The target is an N-acetyltransferase domain-containing protein from *Pseudoalteromonas phenolica*, and the binder is a 68-residue minibinder. Every structure, contact and outcome described here is a model-based prediction; none has been tested in the laboratory.

Target sequence: MNLTVKQVFTDTKHIYLNLAQAYEAEFSKIVGKAPDENGIFPLDTQLNESTFGFVCYVDNVPAGIAAISQNSEYEFEVCEFYIVPYFRKQKLGMQFSHKLFDLFKGHWQIKQITGADYATLFWQETLRCYQVGQFSEDSFSDPYWGKVTRQRFSNL

Starting binder sequence: METLLEKSLRLGYPVEKYFQKLFGTDDVEVLRIRSDNPKELRFKVKVNDQWYEVIFQGGKRTIRKIDN

Here is the predicted structure of the unmutated complex.
Amino acid sequence: MNLTVKQVFTDTKHIYLNLAQAYEAEFSKIVGKAPDENGIFPLDTQLNESTFGFVCYVDNVPAGIAAISQNSEYEFEVCEFYIVPYFRKQKLGMQFSHKLFDLFKGHWQIKQITGADYATLFWQETLRCYQVGQFSEDSFSDPYWGKVTRQRFSNL
Amino acid sequence: METLLEKSLRLGYPVEKYFQKLFGTDDVEVLRIRSDNPKELRFKVKVNDQWYEVIFQGGKRTIRKIDN
Repeated sequence: MNLTVKQVFTDTKHIYLNLAQAYEAEFSKIVGKAPDENGIFPLDTQLNESTFGFVCYVDNVPAGIAAISQNSEYEFEVCEFYIVPYFRKQKLGMQFSHKLFDLFKGHWQIKQITGADYATLFWQETLRCYQVGQFSEDSFSDPYWGKVTRQRFSNL
Repeated sequence: METLLEKSLRLGYPVEKYFQKLFGTDDVEVLRIRSDNPKELRFKVKVNDQWYEVIFQGGKRTIRKIDN
């Protein structure tokens, strides 16, 4: 298995968007989101000059996506993260995350909403296995999302 | 006036091919990164295990070696 991570540009944006639709459909019940009249789910994250899209490939097959926001010169946030279920074995999500972290050195944060406990467990394990495994974790109330669990770490 | 790179970004021409030609190798990893200057395009490009910063501004291209 050969994992390749590539940033999304105009020529590959459609690959990112197709997988983003699968992601939205899979989590639609947890987040309470319906598609529009054409069956398209609205995206909460828009790719732009400070929010970068990525596709991970397994042997040249698109296997997952991520969106990384650069909030300042050394501040990064995972905004979207999805592995196609067919590829959800063999620690692919962890490998993809670790490659993304290595591409951007700084202070990272990752957030999960109530009802997504499997995502919190995934991120806790992923961060425990990254470098020396040091991260902090807190919770706060978001006016829109409710209770949010957040991890923070630095790879500077 | 629109540079070749800006045209590639707009028209969907593969950005990797531009940098492959620029560095003379197929082995490139290209990242567009944040720039605080709206008239500037800034990239990190890994070529044969060496990172380079490539900056485009005003029709000029600046390349320098960097750490990741």

### Variant 1: positions 13 and 34

The replacements are Y to D at position 13 and R to H at position 34. Binder Y13, on the first helix, has no steady target contact. Binder R34, in the loop after the first strand, does much more: its backbone hydrogen-bonds to target Q70, and its side chain hydrogen-bonds to the backbone of target Q70 and N71 and lies against Q70 and S72.

If you make both replacements in this binder, predicted binding to the target goes down sharply. The model finds no dependable placement for the variant, so its contacts cannot be read. Histidine is shorter than arginine and usually uncharged, which may cost the loop its hold. The parent sequence stays as it was.

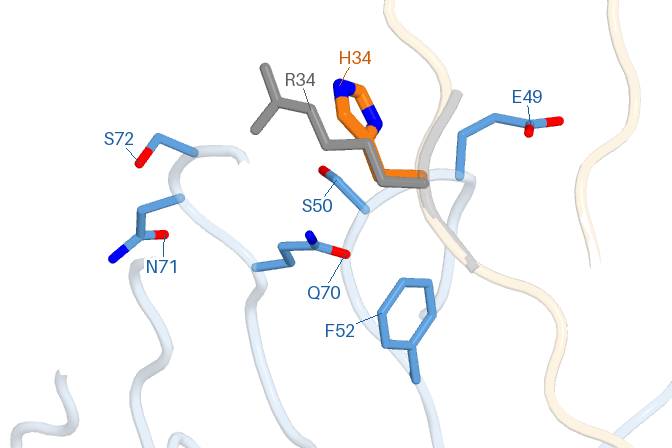
Close-up of R34H, with the old side chain in gray, the new one in orange and target residues including Q70, N71 and S72 in blue. Dashes in these pictures mark polar contacts in a single prediction; the description keeps to bonds found in a majority of the models.

### Variant 2: positions 9 and 34

Here L becomes Y at position 9 and R becomes N at position 34. Binder L9, on the first helix, hydrogen-bonds through its backbone to target T10; R34 holds Q70, N71 and S72 as before.

With both replacements in place, the binder plausibly binds the target much worse, by the model's estimate. Again no trustworthy pose emerges. Asparagine is polar but short and uncharged, so it probably cannot replace arginine's reach. The parent sequence is kept.

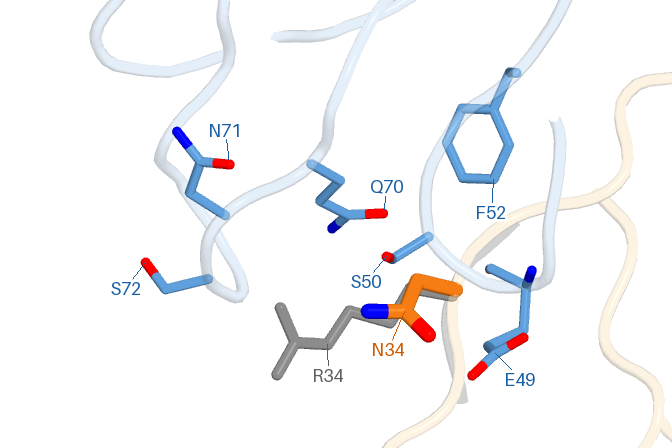
Close-up of R34N beside target residues Q70, N71 and S72.

### Variant 3: positions 9, 13 and 29

Three replacements come together: L to Y at position 9, Y to D at position 13, and E to L at position 29. L9 offers its backbone hydrogen bond to target T10, Y13 has no steady contact, and E29, on the first strand, only grazes target L103.

Together they make predicted binding stronger, by a plain margin. Y9 now lies against target F9, a pairing of two aromatic rings. D13 still touches nothing steadily, and L29 makes only light contact with target V5 and L103, though a greasy side chain should suit that area better than a charged one. Binder P14 also meets target D11, and L31 meets F104. The three effects cannot be separated. This variant becomes the parent sequence.

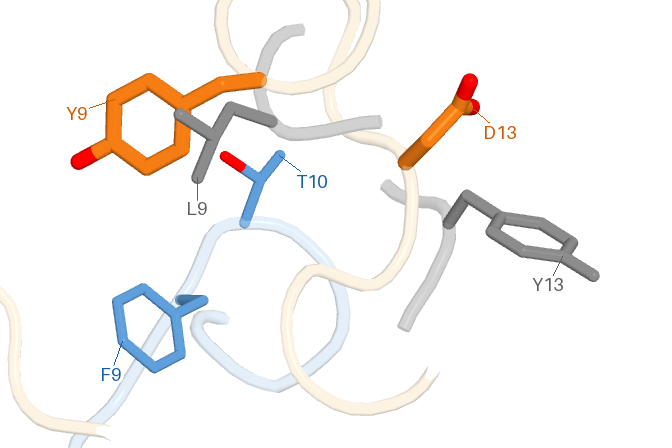
Close-up of L9Y and Y13D, with target residues F9 and T10.

### Variant 4: positions 32, 34 and 51

The replacements are R to E at position 32, R to S at position 34 and W to I at position 51. R32, on the first strand, hydrogen-bonds through its backbone to target Q7 and packs against F9; R34 holds the Q70 to S72 stretch; W51, on the third strand, rests on target L103.

Per the model, binding relative to the parent sequence moves steeply downward. The predicted pose is too uncertain to interpret. Two positive charges are gone and a negative one has arrived near target E49 and E73, where repulsion is a reasonable suspicion. The parent sequence is unchanged.

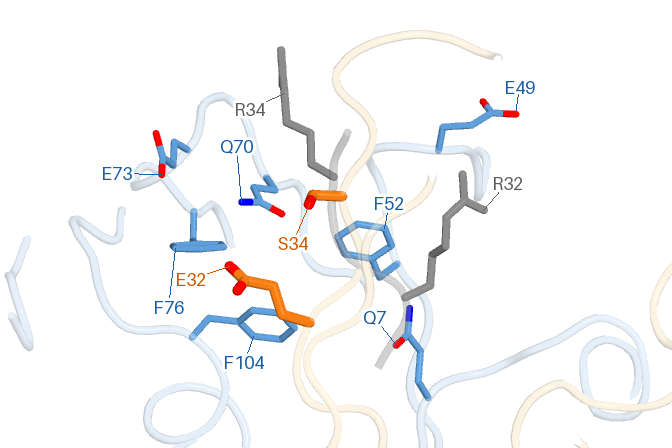
Close-up of R34S and R32E, laid onto the earlier design's pose, near target residues Q7, E49, Q70 and E73.

### Variant 5: positions 14 and 34

P becomes H at position 14 and R becomes Y at position 34. P14, on the first helix, touches target D11; R34 keeps its hydrogen bonds to Q70 and N71.

The variant probably binds less strongly, on the model's estimate. H14 loses D11. Y34 keeps the backbone hydrogen bond to Q70 and packs against Q70, S72 and E73, but the side-chain hydrogen bonds are gone. Contact area alone, it seems, does not make up for them. The parent sequence stays.

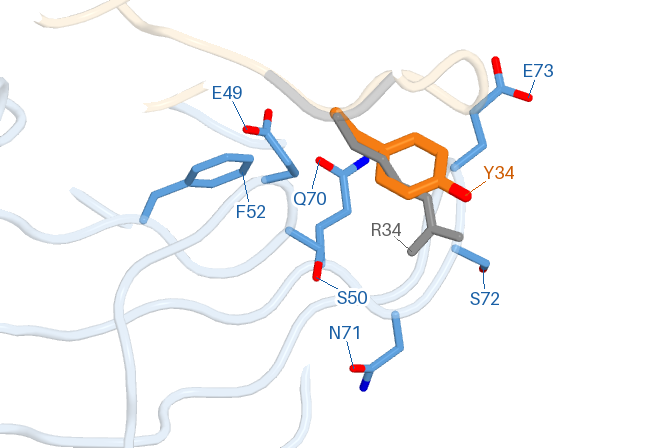
Close-up of R34Y, with target residues Q70, N71, S72 and E73.

### Variant 6: positions 43 and 68

F becomes V at position 43 and N becomes L at position 68. F43, on the second strand, packs against target F9. N68, near the chain's end, hydrogen-bonds through its side chain to the backbone of target D102 and touches K105.

If you make these replacements in this binder, predicted binding goes down by a large margin. No reliable pose remains. Valine has no aromatic ring to set against F9, and leucine cannot form N68's side-chain hydrogen bond; either loss could matter. The parent sequence is retained.

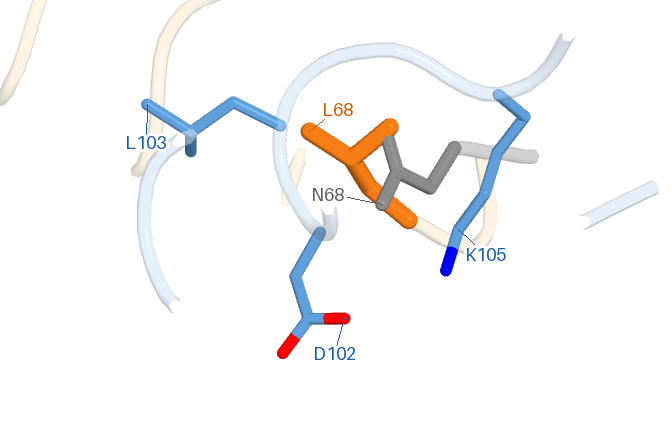
Close-up of N68L, with target residues D102, L103 and K105.

### Variant 7: positions 33 and 34

The replacements are I to L at position 33 and R to V at position 34. I33 lightly touches target E49, F52, Q70 and F104, while R34 makes its usual hydrogen bonds.

With both in place, the binder plausibly binds the target far worse, the model suggests. L33 has no steady contact. V34 packs against target S50, F52 and Q70 but makes no hydrogen bonds, as expected of a nonpolar side chain. Binder R32 gains a salt bridge to target E49, without rescuing the prediction. The parent sequence stands.

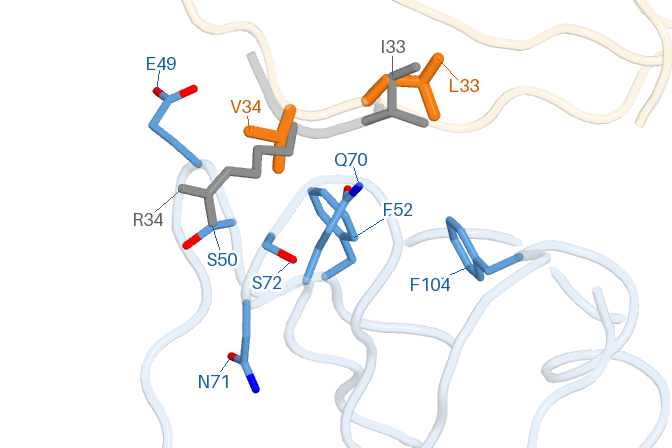
Close-up of R34V and I33L, with target residues E49, F52, Q70 and F104.

### Variant 8: positions 8 and 14

S becomes I at position 8 and P becomes K at position 14, both on the first helix. S8 has no steady contact; P14 touches target D11.

These replacements make predicted binding much stronger. The binder shifts on the target. I8 brushes F9 and E49, K14 holds nothing steadily, and L5 now packs against target N48 and E49 while Y9 adds T10. Some contacts from V15, L31 and R32 disappear. The gain may come from the helix's new seating, but the contacts do not show which replacement is responsible. This variant becomes the parent sequence.

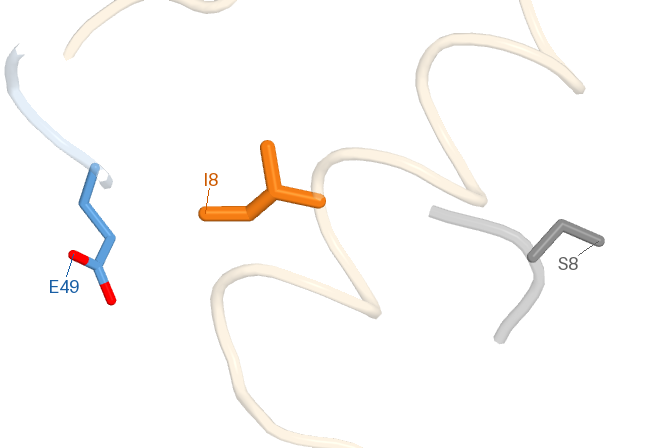
Close-up of S8I near target residue E49, with the old binder laid onto the new pose.

### Variant 9: positions 31 and 43

L becomes V at position 31 and F becomes L at position 43. L31, on the first strand, packs against target F54 and L103; F43 packs against F9.

Per the model, binding relative to the parent sequence moves strongly downward. V31 touches L103 and F104 but loses F54, and L43 has no steady contact. R32 gains contacts with N48 and F52. The smaller valine and the loss of an aromatic ring are both plausible causes. The parent sequence remains.

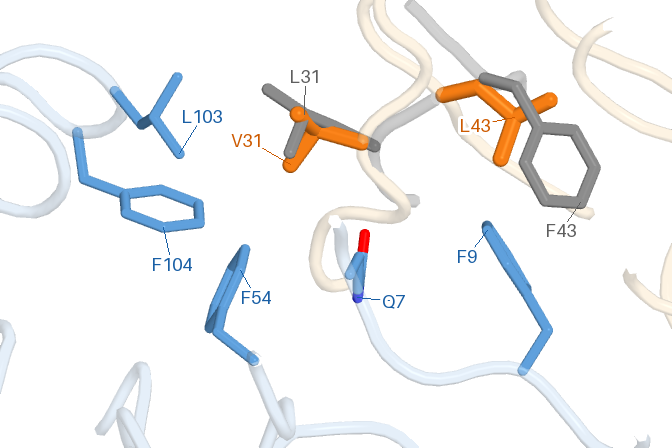
Close-up of L31V and F43L, with target residues F9, F54, L103 and F104.

### Variant 10: positions 4 and 29

L becomes V at position 4 and L becomes K at position 29. L4, at the start of the helix, grazes target E49; L29 packs against L103.

The variant probably binds much less strongly, as modelled. V4 packs against E49 and K29 still touches L103, yet the backbone hydrogen bonds from binder D26 and V28 to target K6 vanish. Lysine's positive charge is a likely poor match for greasy L103 with K6 nearby. The parent sequence is kept.

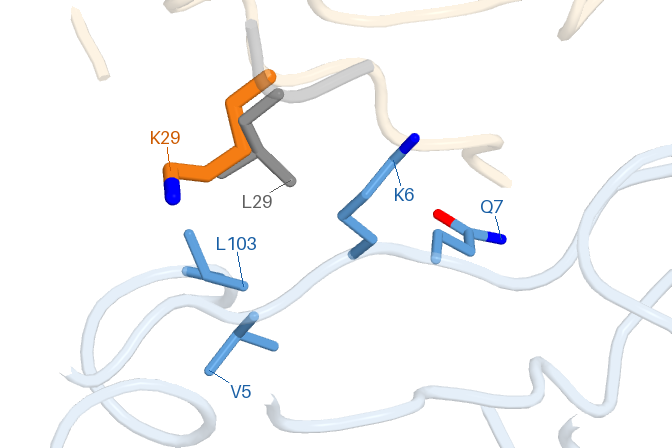
Close-up of L29K, with target residues V5, K6 and L103.

### Variant 11: positions 9 and 31

Y becomes M at position 9 and L becomes F at position 31. Y9 packs against target F9 and T10, and L31 against F54 and L103.

If you make both replacements in this binder, predicted binding goes down markedly. F31 touches more than leucine did, reaching V5, K6, F54 and L103, but M9 has no steady contact. The binder shifts, and L5 leaves N48 and E49. Methionine's missing aromatic ring may weaken the hold on F9. The parent sequence does not change.

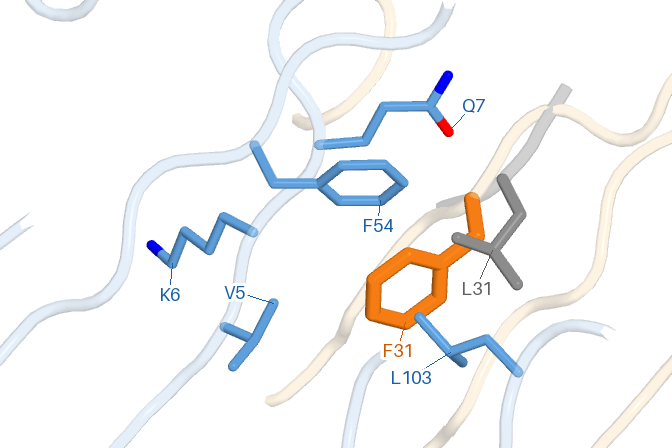
Close-up of L31F, with target residues V5, K6, F54 and L103.

### Variant 12: positions 29 and 31

L becomes K at position 29 and L becomes M at position 31. Both leucines rest on target L103, and L31 also on F54.

With these replacements, the binder plausibly binds the target far worse, in the model's view. K29 only skims V5. M31 touches L103 and F104 but not F54, and D26 loses its backbone hydrogen bond to K6. A charged side chain again seems unsuited to this greasy patch. The parent sequence holds.

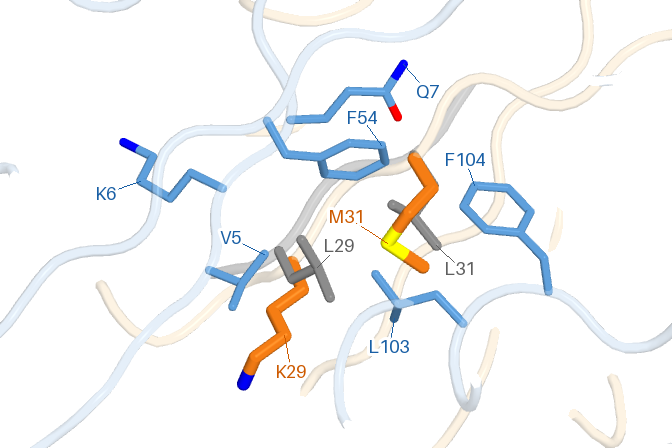
Close-up of L31M and L29K, with target residues V5, F54, L103 and F104.

### Variant 13: positions 5 and 29

L becomes T at position 5 and L becomes R at position 29. L5, on the helix, packs against target N48 and E49; L29 packs against L103.

Together they make predicted binding weaker. T5 still touches N48 and hydrogen-bonds to E49, but R29 barely meets T4 and V5, and the backbone hydrogen bonds from D26 and V28 to K6 are lost. Arginine's charge probably fits poorly beside L103 and K6. The parent sequence stays in place.

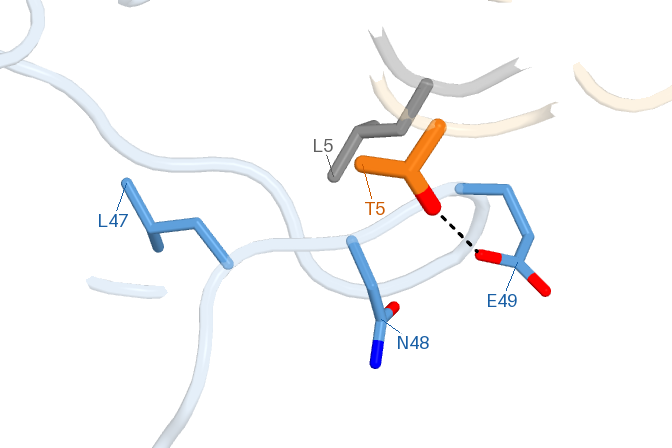
Close-up of L5T, with target residues L47, N48 and E49.

### Variant 14: positions 32 and 68

R becomes Q at position 32 and N becomes R at position 68. R32 hydrogen-bonds through its backbone to target Q7; N68 has no steady contact in this pose.

Per the model, binding relative to the parent sequence moves upward, by a plain margin. Q32 keeps the bond to Q7, and its side chain hydrogen-bonds to the backbone of E49 and packs against F52. L4 and I8 now pack against E49. R68 touches nothing steadily, so the contacts point to glutamine's polar, uncharged side chain, without proving its role. This variant becomes the parent sequence.

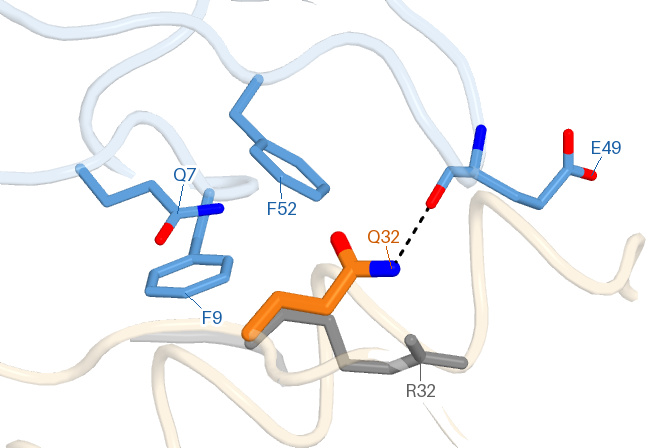
Close-up of R32Q, with target residues Q7, E49 and F52.

### Variant 15: positions 17, 26 and 32

The replacements are K to L at position 17, D to N at position 26 and Q to E at position 32. K17, on the helix, forms a salt bridge with target D11; D26 hydrogen-bonds through its backbone to K6; Q32 holds Q7, E49 and F52.

The variant probably binds far less strongly, according to the model. It has no dependable pose. Leucine cannot form the salt bridge, and glutamate brings negative charge close to E49; the loss cannot be divided between them. The parent sequence persists.

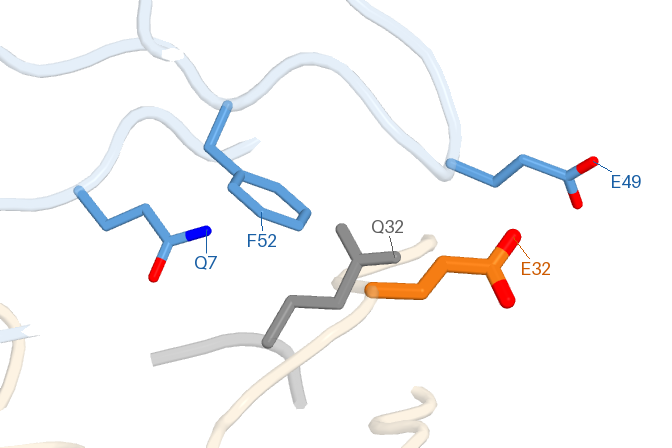
Close-up of Q32E, with target residues Q7, E49 and F52.

### Variant 16: positions 20, 30 and 34

Q becomes E at position 20, V becomes R at position 30 and R becomes M at position 34. Q20 grazes target K6, V30 packs against F9, and R34 packs against Q70, S72 and E73.

If you make these three replacements in this binder, predicted binding goes down heavily. E20 has no steady contact, while R30 still meets F9. M34 touches S50, Q70 and S72 and regains the backbone hydrogen bond to Q70, but loses E73, whose negative charge arginine would be expected to suit better. The parent sequence is unaltered.

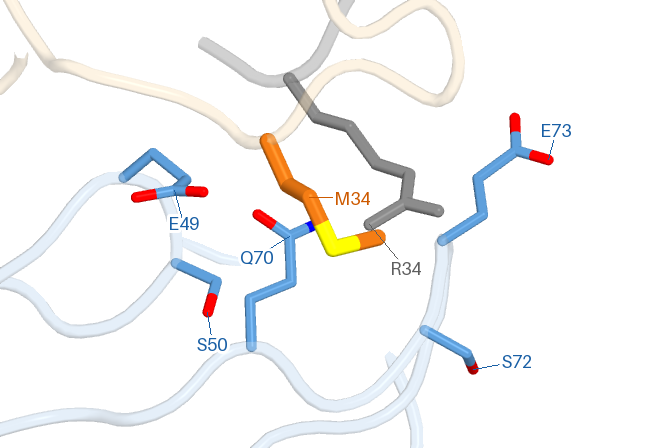
Close-up of R34M, with target residues S50, Q70, S72 and E73.

### Variant 17: positions 9 and 32

Y becomes L at position 9 and Q becomes R at position 32. Y9 packs against target F9 and T10; Q32 holds Q7, E49 and F52.

With both in place, the binder plausibly binds the target much worse, as computed. L9 keeps only a backbone hydrogen bond to T10. R32 retains Q7 and packs against F9 and E49, but loses the side-chain hydrogen bond. The binder shifts, and L4 and L5 lose their contacts with N48 and E49. R34 regains hydrogen bonds to Q70 and N71, which evidently do not compensate. Losing Y9's ring is one plausible cause. The parent sequence is not replaced.

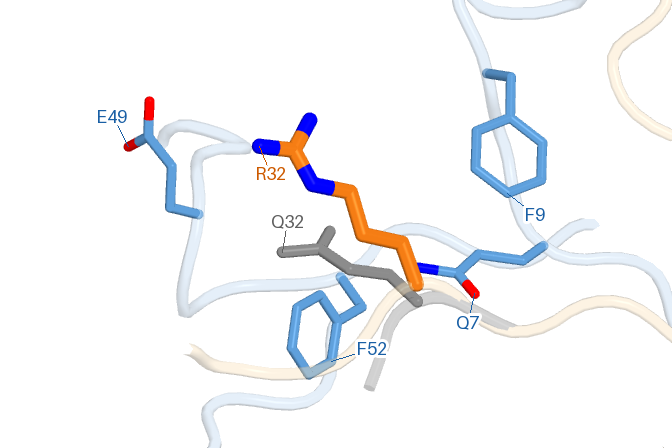
Close-up of Q32R, with target residues Q7, F9, E49 and F52.

### The best design and what this target wants

The best design is variant 14, predicted to bind far more strongly than the starting binder. It carries S8I, L9Y, Y13D, P14K, E29L, R32Q and N68R.

Final binder sequence: METLLEKIYRLGDKVEKYFQKLFGTDDVLVLQIRSDNPKELRFKVKVNDQWYEVIFQGGKRTIRKIDR

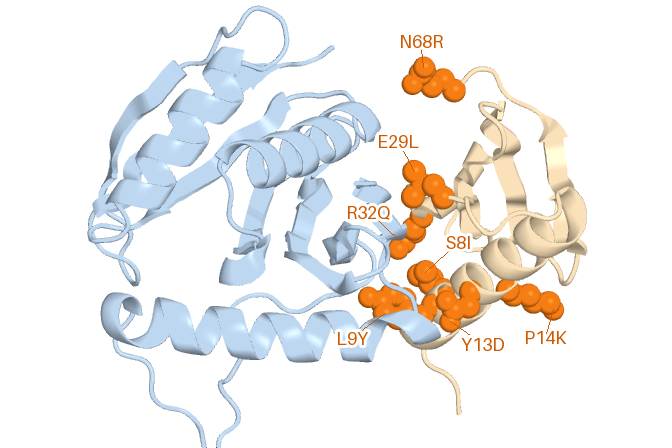
The whole final complex, with the target in pale blue, the binder in pale orange and the side chains that differ from the start as orange spheres.

The predictions favor a greasy, partly aromatic core. Target F9 is met by Y9, V30 and F43; the aromatic rings at 9 and 43 look worth keeping, since the aliphatic replacements tried in their place all came in weaker variants. Leucine is favored at 29 and 31, facing L103 and, from 31, F54. Lysine and arginine at 29, and valine, phenylalanine and methionine at 31, all accompany losses. W51 also covers L103.

Around this core, polar partners matter. Arginine at 34 is the most consistent preference: histidine, asparagine, serine, tyrosine, valine and methionine all appear in weaker variants. At 32, glutamine is favored; glutamate is best avoided near E49, and returning to arginine brought no gain. K17 and E16 suit D11 and K6 through opposite charges, while L4, L5 and I8 cover N48 and E49. D13 is less clear: it hydrogen-bonds to the backbone of T10 and D11, but its charge sits close to D11's.

Nearly every lesson keeps some doubt, because no replacement was tried alone. More contacts did not reliably mean stronger predicted binding, so the kind of side chain deserves as much attention as the number of residues it touches.